Interviewer: A tryptophan sits among greasy helical residues on our target, a methyltransferase domain-containing protein from Actinomycetes, with a stretch of strands nearby.

The target is: GGGPGERAADIGSGTGDELQALAAAVLPGGEAIGVEPNAGLRAEAARRATEAGSAATFVDGDAYALPFPDASVDVARCERVWQHLDHPERAAIEIARVLRSGGRVALIDTDWATAIIHPGDPEVLERLHRFWLSRFPNPLSGRRLTGQLTAAGLVVDDLGSQALIQDARAIDTIMTMSTDLALAEGVITEPERDNLVADLRAGASRGDFHFSVTMFGVLAHKP

The starting 65-residue minibinder is: SKIEKYKKALDEFKKEYKEKRKKAIKKLKKSDDSSRSFFKKLFILRSAASVQFRIQAMQILLAMA

The two are predicted to dock like this:
Amino acid sequence: GGGPGERAADIGSGTGDELQALAAAVLPGGEAIGVEPNAGLRAEAARRATEAGSAATFVDGDAYALPFPDASVDVARCERVWQHLDHPERAAIEIARVLRSGGRVALIDTDWATAIIHPGDPEVLERLHRFWLSRFPNPLSGRRLTGQLTAAGLVVDDLGSQALIQDARAIDTIMTMSTDLALAEGVITEPERDNLVADLRAGASRGDFHFSVTMFGVLAHKP
Amino acid sequence: SKIEKYKKALDEFKKEYKEKRKKAIKKLKKSDDSSRSFFKKLFILRSAASVQFRIQAMQILLAMA
């Protein structure tokens, strides 16, 4: 996090809830700025910040062209954005540009290739897995965070990962949604979709169900 | 419709996320361990993060529909 007098940036701030905590941390004398290219999300984030009495502000921009001068940002965070970037290496360079010497960044992102789903026909699950990965420009984001920050000239200070485990409610939401889409795209057949969903439901009722994905977090600083 | 059913479930998960996040933040505020690493703080938040992941995955899938 940030501290008093610091300028904090949240890249891809969305509806701004995480930035509000950062805004409180940088007072007095500091500022917390969310960078969000979607005007609707920026407007909603501004509304929520006003309702909460938060000093957080929101500006137009994206990860490739941050609206900050060189060496002007004390702390940056970026959560669940990297996976959507075609050129994450360029975004890392842009973060390095805006950070002051001694400034620091936290990147947090999912590595979708680490998804584990059980039970089910392994061949069907493999096709579903490949299909899901094909929807992201950067599906292996989590495992690449440290290398991309290092290549941008930042020094990695801490890293980690943890599985985000889903309960059975994911079956009739995420799994039915993804298998319906895969069926519509011709990736799986209707019997394959039906059998997989039935296998998952039966597994859950007998206590034999697992769905997880690994989230990575990396802290780095600009020397 | 199916889409309306998914949107209703999404709203319920958003409420669950806010509740779990509030509880996790209270736990973090009770912690006086100034040496605690960034990732250990994320571990305390893991239950909320799992719900947030579900919300994000559903939002992505709805956009694809």

How do they meet?

Designer: The binder's second helix runs from those strands to that tryptophan, Trp132, while its first lies along the target's Arg169 to Asp180. No lab measurement is involved, so every structure and effect here is computed. Each mutant is compared with the parent sequence, the best binder so far.

Interviewer: Can I order F13D+M64A without worrying about losing binding?

Designer: No, predicted binding drops sharply, and no reliable pose emerges. In the parent sequence, Phe13 rests on the target's Arg169 and Thr173, and Met64 on its Trp132, Arg135 and Leu181. Losing either greasy contact could be responsible.

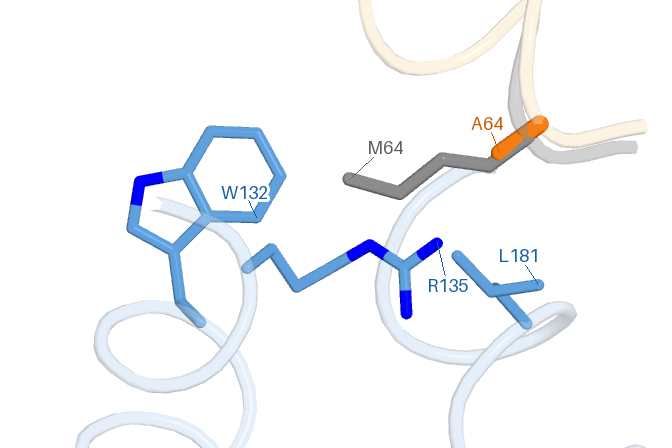
M64A beside Trp132, Arg135 and Leu181, with the old side chain gray, the new one orange and target residues blue. In every panel, a dashed line is a polar contact in that particular model; a bond that most other predictions lack is treated as absent in the text.

Interviewer: How does F38V+S50A alter recognition of the target?

Designer: Predicted recognition improves, so both edits carry forward. Val38 gives up phenylalanine's contact with the target's Ile108 but settles along Asp158 to Gly160, adding a backbone hydrogen bond. Ala50 trades serine's hydrogen bond to the target's Ile165 for contact with Leu164. Smaller side chains may let the helix sit closer.

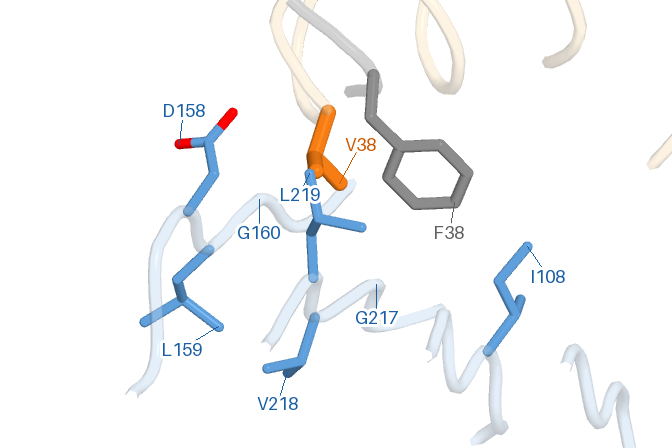
F38V with the target's Ile108, Asp158, Leu159 and Gly160.

Interviewer: Does Y6L+A49V make the binder stick better?

Designer: No, modelled binding is much worse. Leu6 still touches the target's Met177 but lacks tyrosine's hydroxyl for bonding to Thr176. Val49 keeps alanine's partners, though its branched shape suits helices less. Either could cost.

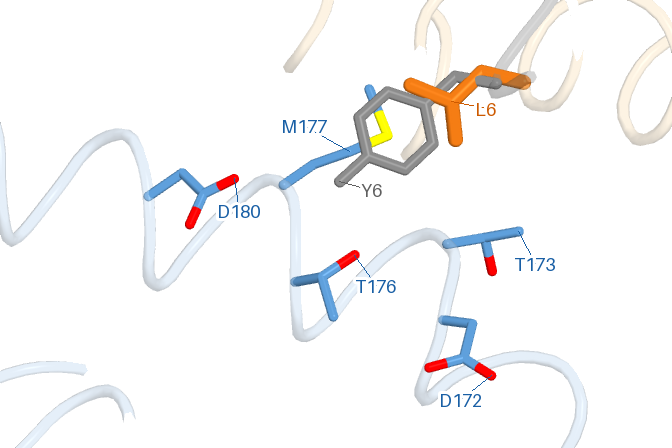
Y6L with the target's Thr173, Thr176 and Met177.

Interviewer: Summarise the binding consequence of R21P+L62M.

Designer: Greatly reduced predicted binding, with no dependable placement. Arg21 lay against the target's Asp17, and Leu62 against its Met177. Proline may break the first helix, but the edits can't be separated.

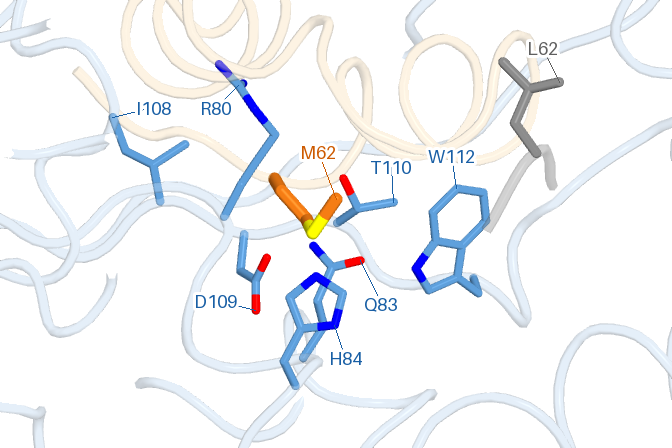
L62M laid onto the parent's pose, with the target's Arg80, His84 and Trp112.

Interviewer: Is A49L+F53I predicted to bind more strongly?

Designer: Yes, it appears stronger and becomes the parent sequence. Leu49 puts more hydrocarbon against the target's Leu164 and Met215. Ile53 keeps phenylalanine's contact with the target's Trp112, leaves Phe211, and also meets Leu164 and Met215. The pair probably shares this greasy patch better.

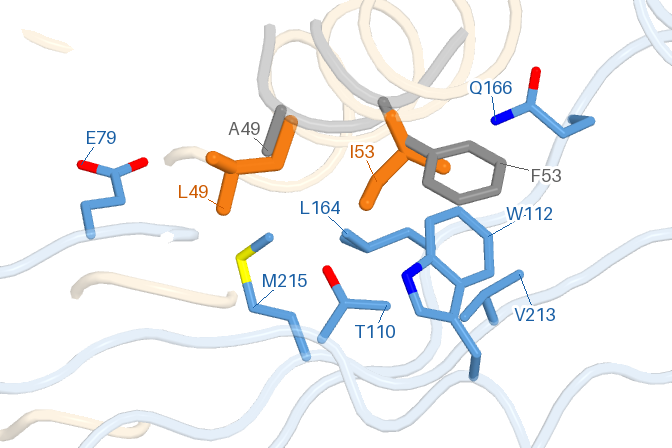
F53I and A49L with the target's Trp112, Leu164 and Met215.

Interviewer: Can I safely order F13P+L61Q?

Designer: No, binding likely falls steeply. Pro13 loses phenylalanine's hold on the target's Arg169 and Thr173 and may kink the helix. Gln61 gains a hydrogen bond to the target's Ser178 but loses Ile174, bringing a polar group into leucine's greasy pocket.

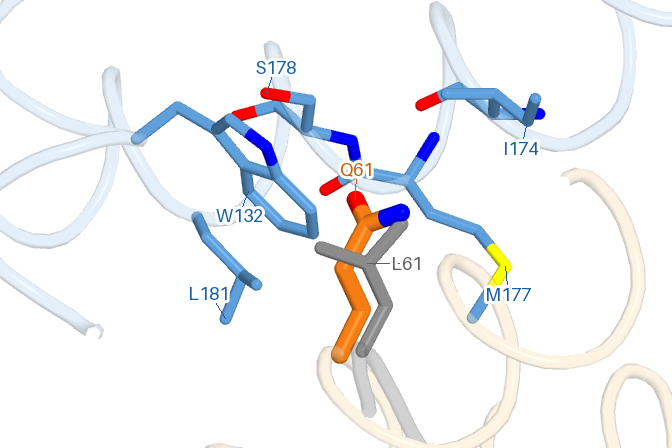
L61Q with the target's Trp132, Ile174, Met177 and Ser178.

Interviewer: What does A9K+F39Q+Q52L+Q56E do to recognition?

Designer: It improves in the prediction, and all four edits are kept. Lys9 reaches the target's Thr173, which alanine only grazed. Gln39 hydrogen-bonds to the target's Ser161 and Gln162, where phenylalanine hardly engaged. Leu52 loses a hydrogen bond to the target's Arg80 but still leans on it, while Glu56 swaps a bond to Gln83 for a salt bridge with that arginine. The polar matching looks helpful, though no edit is isolated.

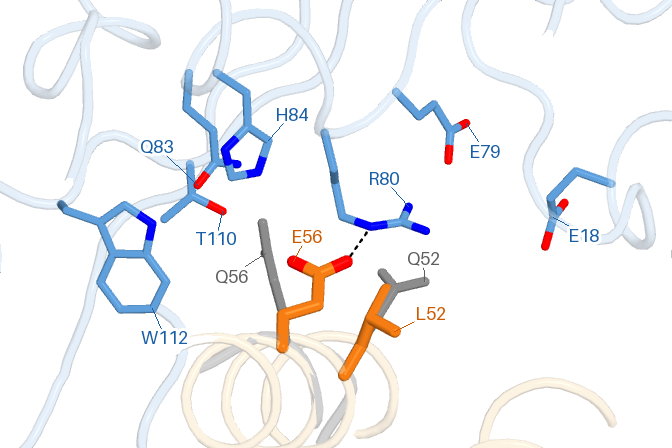
Q56E and Q52L with the target's Arg80 and Gln83.

Interviewer: Does A57S+I60M tighten binding?

Designer: No, predicted binding stays roughly level, so the parent sequence stands. Ser57 keeps alanine's contacts with the target's Trp132 and Ile174. Met60, like isoleucine, covers the target's Trp132 and Phe136, and also reaches Arg135 without evident benefit.

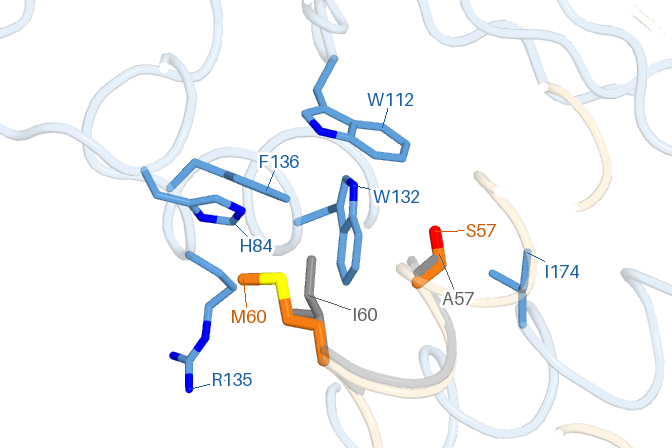
I60M and A57S with the target's Trp132, Arg135, Phe136 and Ile174.

Interviewer: Sum up K2S+E16K for binding.

Designer: Much weaker predicted binding, without a trustworthy pose. The edits remove salt bridges from Lys2 to the target's Asp180 and from Glu16 to its Arg169. A lysine near that arginine may also be repelled.

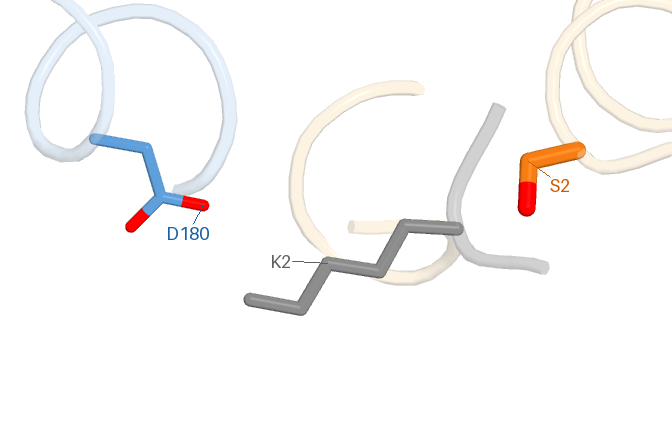
K2S laid onto the parent's pose, with the target's Asp180.

Interviewer: Is E16D+L42E+R54Q+M58A expected to bind more strongly?

Designer: No, it appears far weaker. Asp16 keeps the salt bridge to the target's Arg169, but Gln54 loses arginine's bridge to Asp167, and Ala58 loses methionine's contact with Thr173. Glu42 hydrogen-bonds to the target's backbone at Ser161 and Gly217, yet puts a charge where leucine lay, which may cost more than those bonds repay.

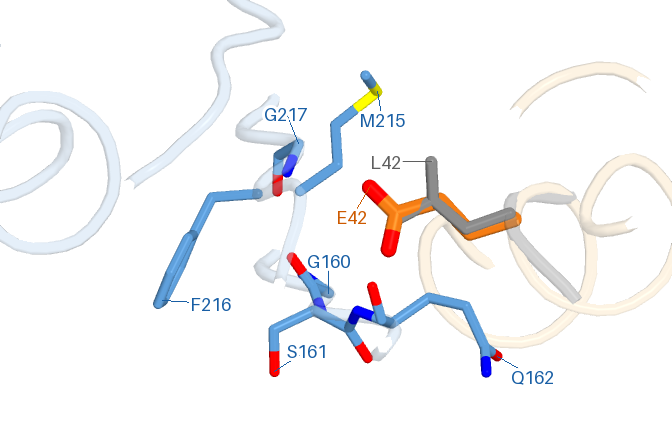
L42E with the target's Gly160, Ser161 and Gly217.

Interviewer: Can I order R46A+R54V without losing binding?

Designer: Yes, modelled binding should hold steady, though neither edit is adopted. Ala46 still touches the target's Gln162. Val54 keeps contact with the target's Ile174 while losing arginine's bonds to Gln166 and Asp167. Relief from repulsion by the target's Arg169 may compensate.

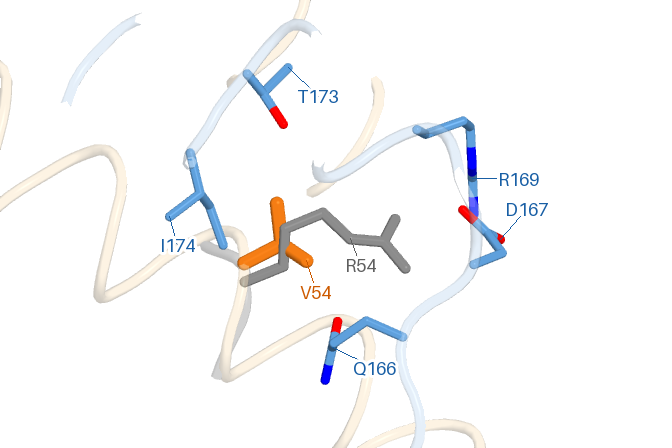
R54V with the target's Gln166, Asp167, Arg169 and Ile174.

Interviewer: How does R54V+I60M alter recognition?

Designer: Predicted recognition is essentially unchanged, and the parent sequence stays. Val54 again retains only the target's Ile174, and Met60 again adds its Arg135. Arginine's polar contacts look dispensable.

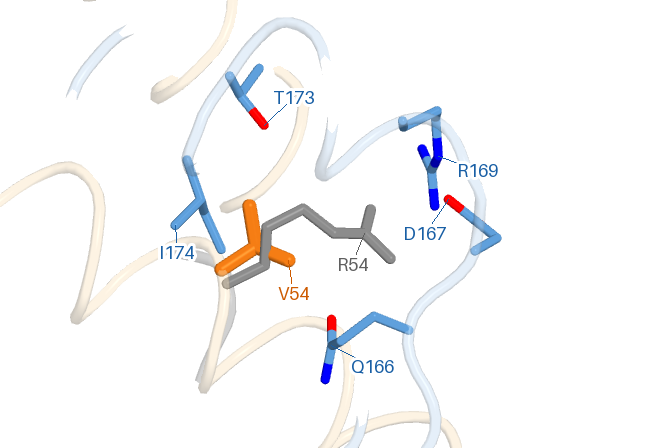
R54V near the target's Asp167 and Ile174.

Interviewer: Does F43Q+R54V help the binder stick?

Designer: No, computed binding is about the same, so neither edit is kept. Phenylalanine and glutamine at 43 both merely brush the target's Gln162, suggesting a peripheral position. Val54 behaves as before.

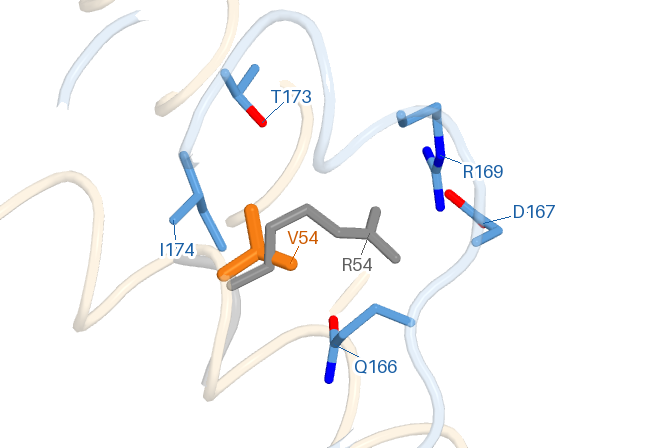
R54V beside the target's Gln166 and Ile174.

Interviewer: And the binding consequence of R46A+R54T, in brief?

Designer: Practically unaltered predicted binding, with no change of parent sequence. Ala46 stays on the target's Gln162. Thr54 loses the salt bridge but preserves the hydrogen bond to the target's Gln166, faring no better than valine did.

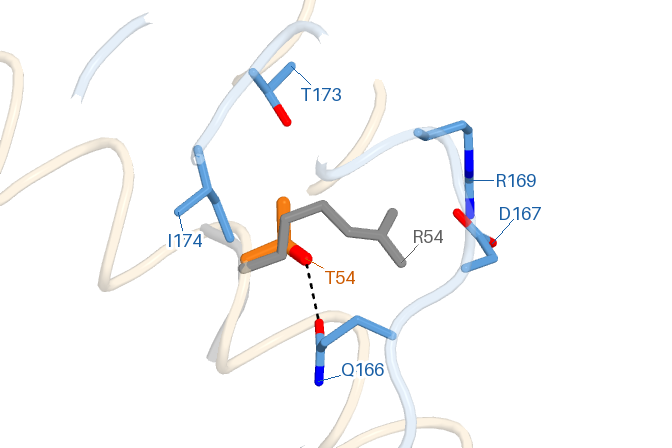
R54T with the target's Gln166, Asp167 and Ile174.

Interviewer: Is V38L+Q39F+L49A+A57V predicted to bind more strongly?

Designer: No, it appears weaker. Leu38 keeps most of valine's contacts, but Phe39 forfeits the hydrogen bonds to the target's Ser161 and Gln162, and Ala49 offers its Leu164 and Met215 less bulk. Val57 adds the target's Trp112, while the binder's Leu61 loses Ile174 and Leu181, possibly through crowding.

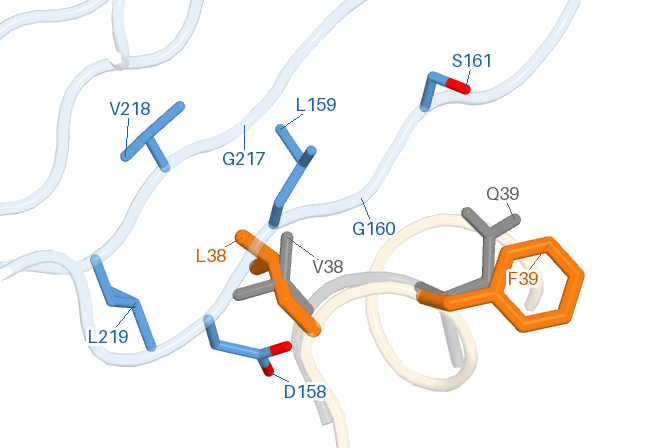
V38L and Q39F with the target's Asp158, Gly160 and Ser161.

Interviewer: Can I order E16R+L42V without worry?

Designer: No, predicted binding plunges and the pose becomes uncertain. Arg16 replaces an acid that paired with the target's Arg169, inviting repulsion. Val42 is shorter than the leucine that covered the target's Gly160 to Gln162, which could also contribute.

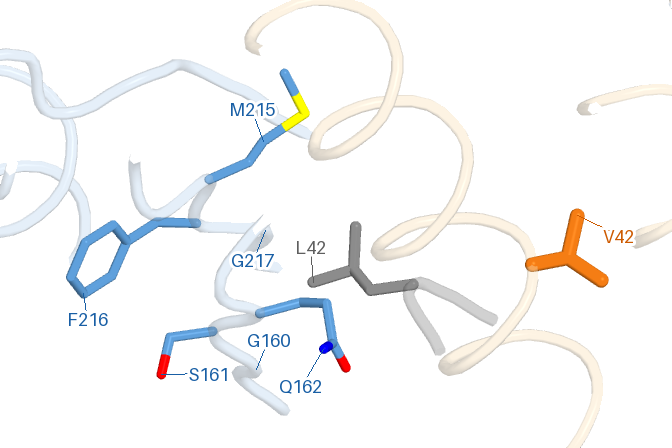
L42V laid onto the parent's pose, with the target's Gly160, Ser161 and Gln162.

Interviewer: How does D32G+L42F+R54T+I60M change recognition?

Designer: Predicted recognition hardly moves. Loop position 32 has no lasting target contact either way, and Thr54 and Met60 behave as before. Phe42 extends leucine's reach to the target's Ile108 and Met215 through Gly217, but Gln39 loses its bond to Gln162. The added contacts bring no net gain.

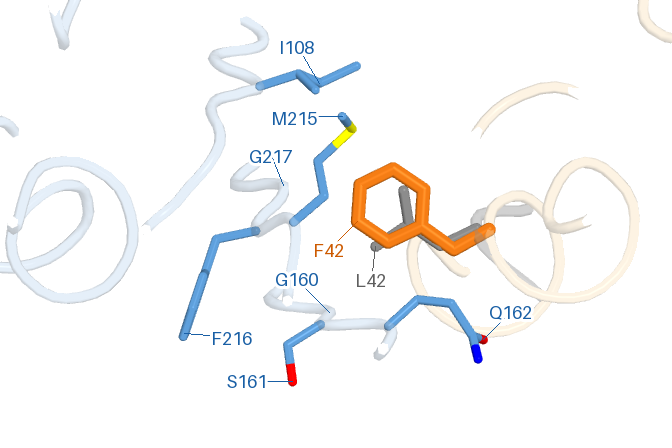
L42F with the target's Ile108, Gln162, Met215 and Phe216.

Interviewer: Which design comes out best?

Designer: The one carrying F38V+S50A, A49L+F53I and A9K+F39Q+Q52L+Q56E. It ranks far above the start, with a confidently predicted interface.

Its sequence is: SKIEKYKKKLDEFKKEYKEKRKKAIKKLKKSDDSSRSVQKKLFILRSALAVLIRIEAMQILLAMA

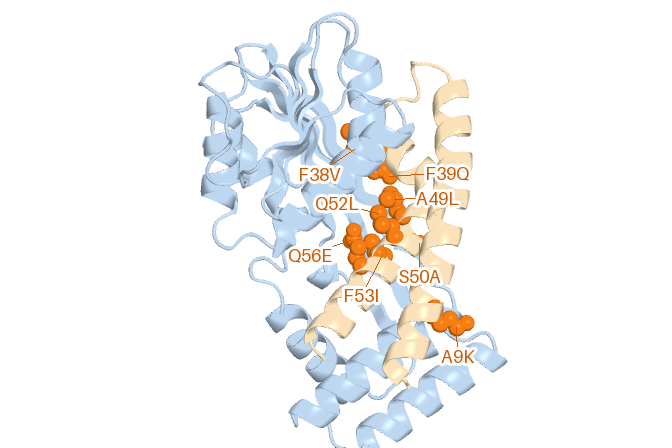
The final complex, target pale blue and binder pale orange, with side chains that differ from the start as orange spheres.

Interviewer: What does this target want from a binder?

Designer: The predictions favor a greasy second helix with well-placed polar partners, although edits came in groups, so individual roles are inferred. Along the target's strands, they favor compact Val38, hydrogen-bonding Gln39, leucine or phenylalanine at 42, and Leu49, Ala50 and Ile53 around the target's Leu164. Leu52 and acidic Glu56 suit the target's Arg80. Around its Trp132, they favor a small residue at 57 and hydrophobic ones at 60, 61 and 64. On the first helix, keep Tyr6 and Phe13, with Lys2 and Glu16 opposite the target's Asp180 and Arg169.

Binder positions 32, 43, 46 and 54 look tolerant. The predictions argue against helix prolines, a positive charge at 16, acid or valine at 42, a polar residue at 61, and stripping the bulk from 13 or 64.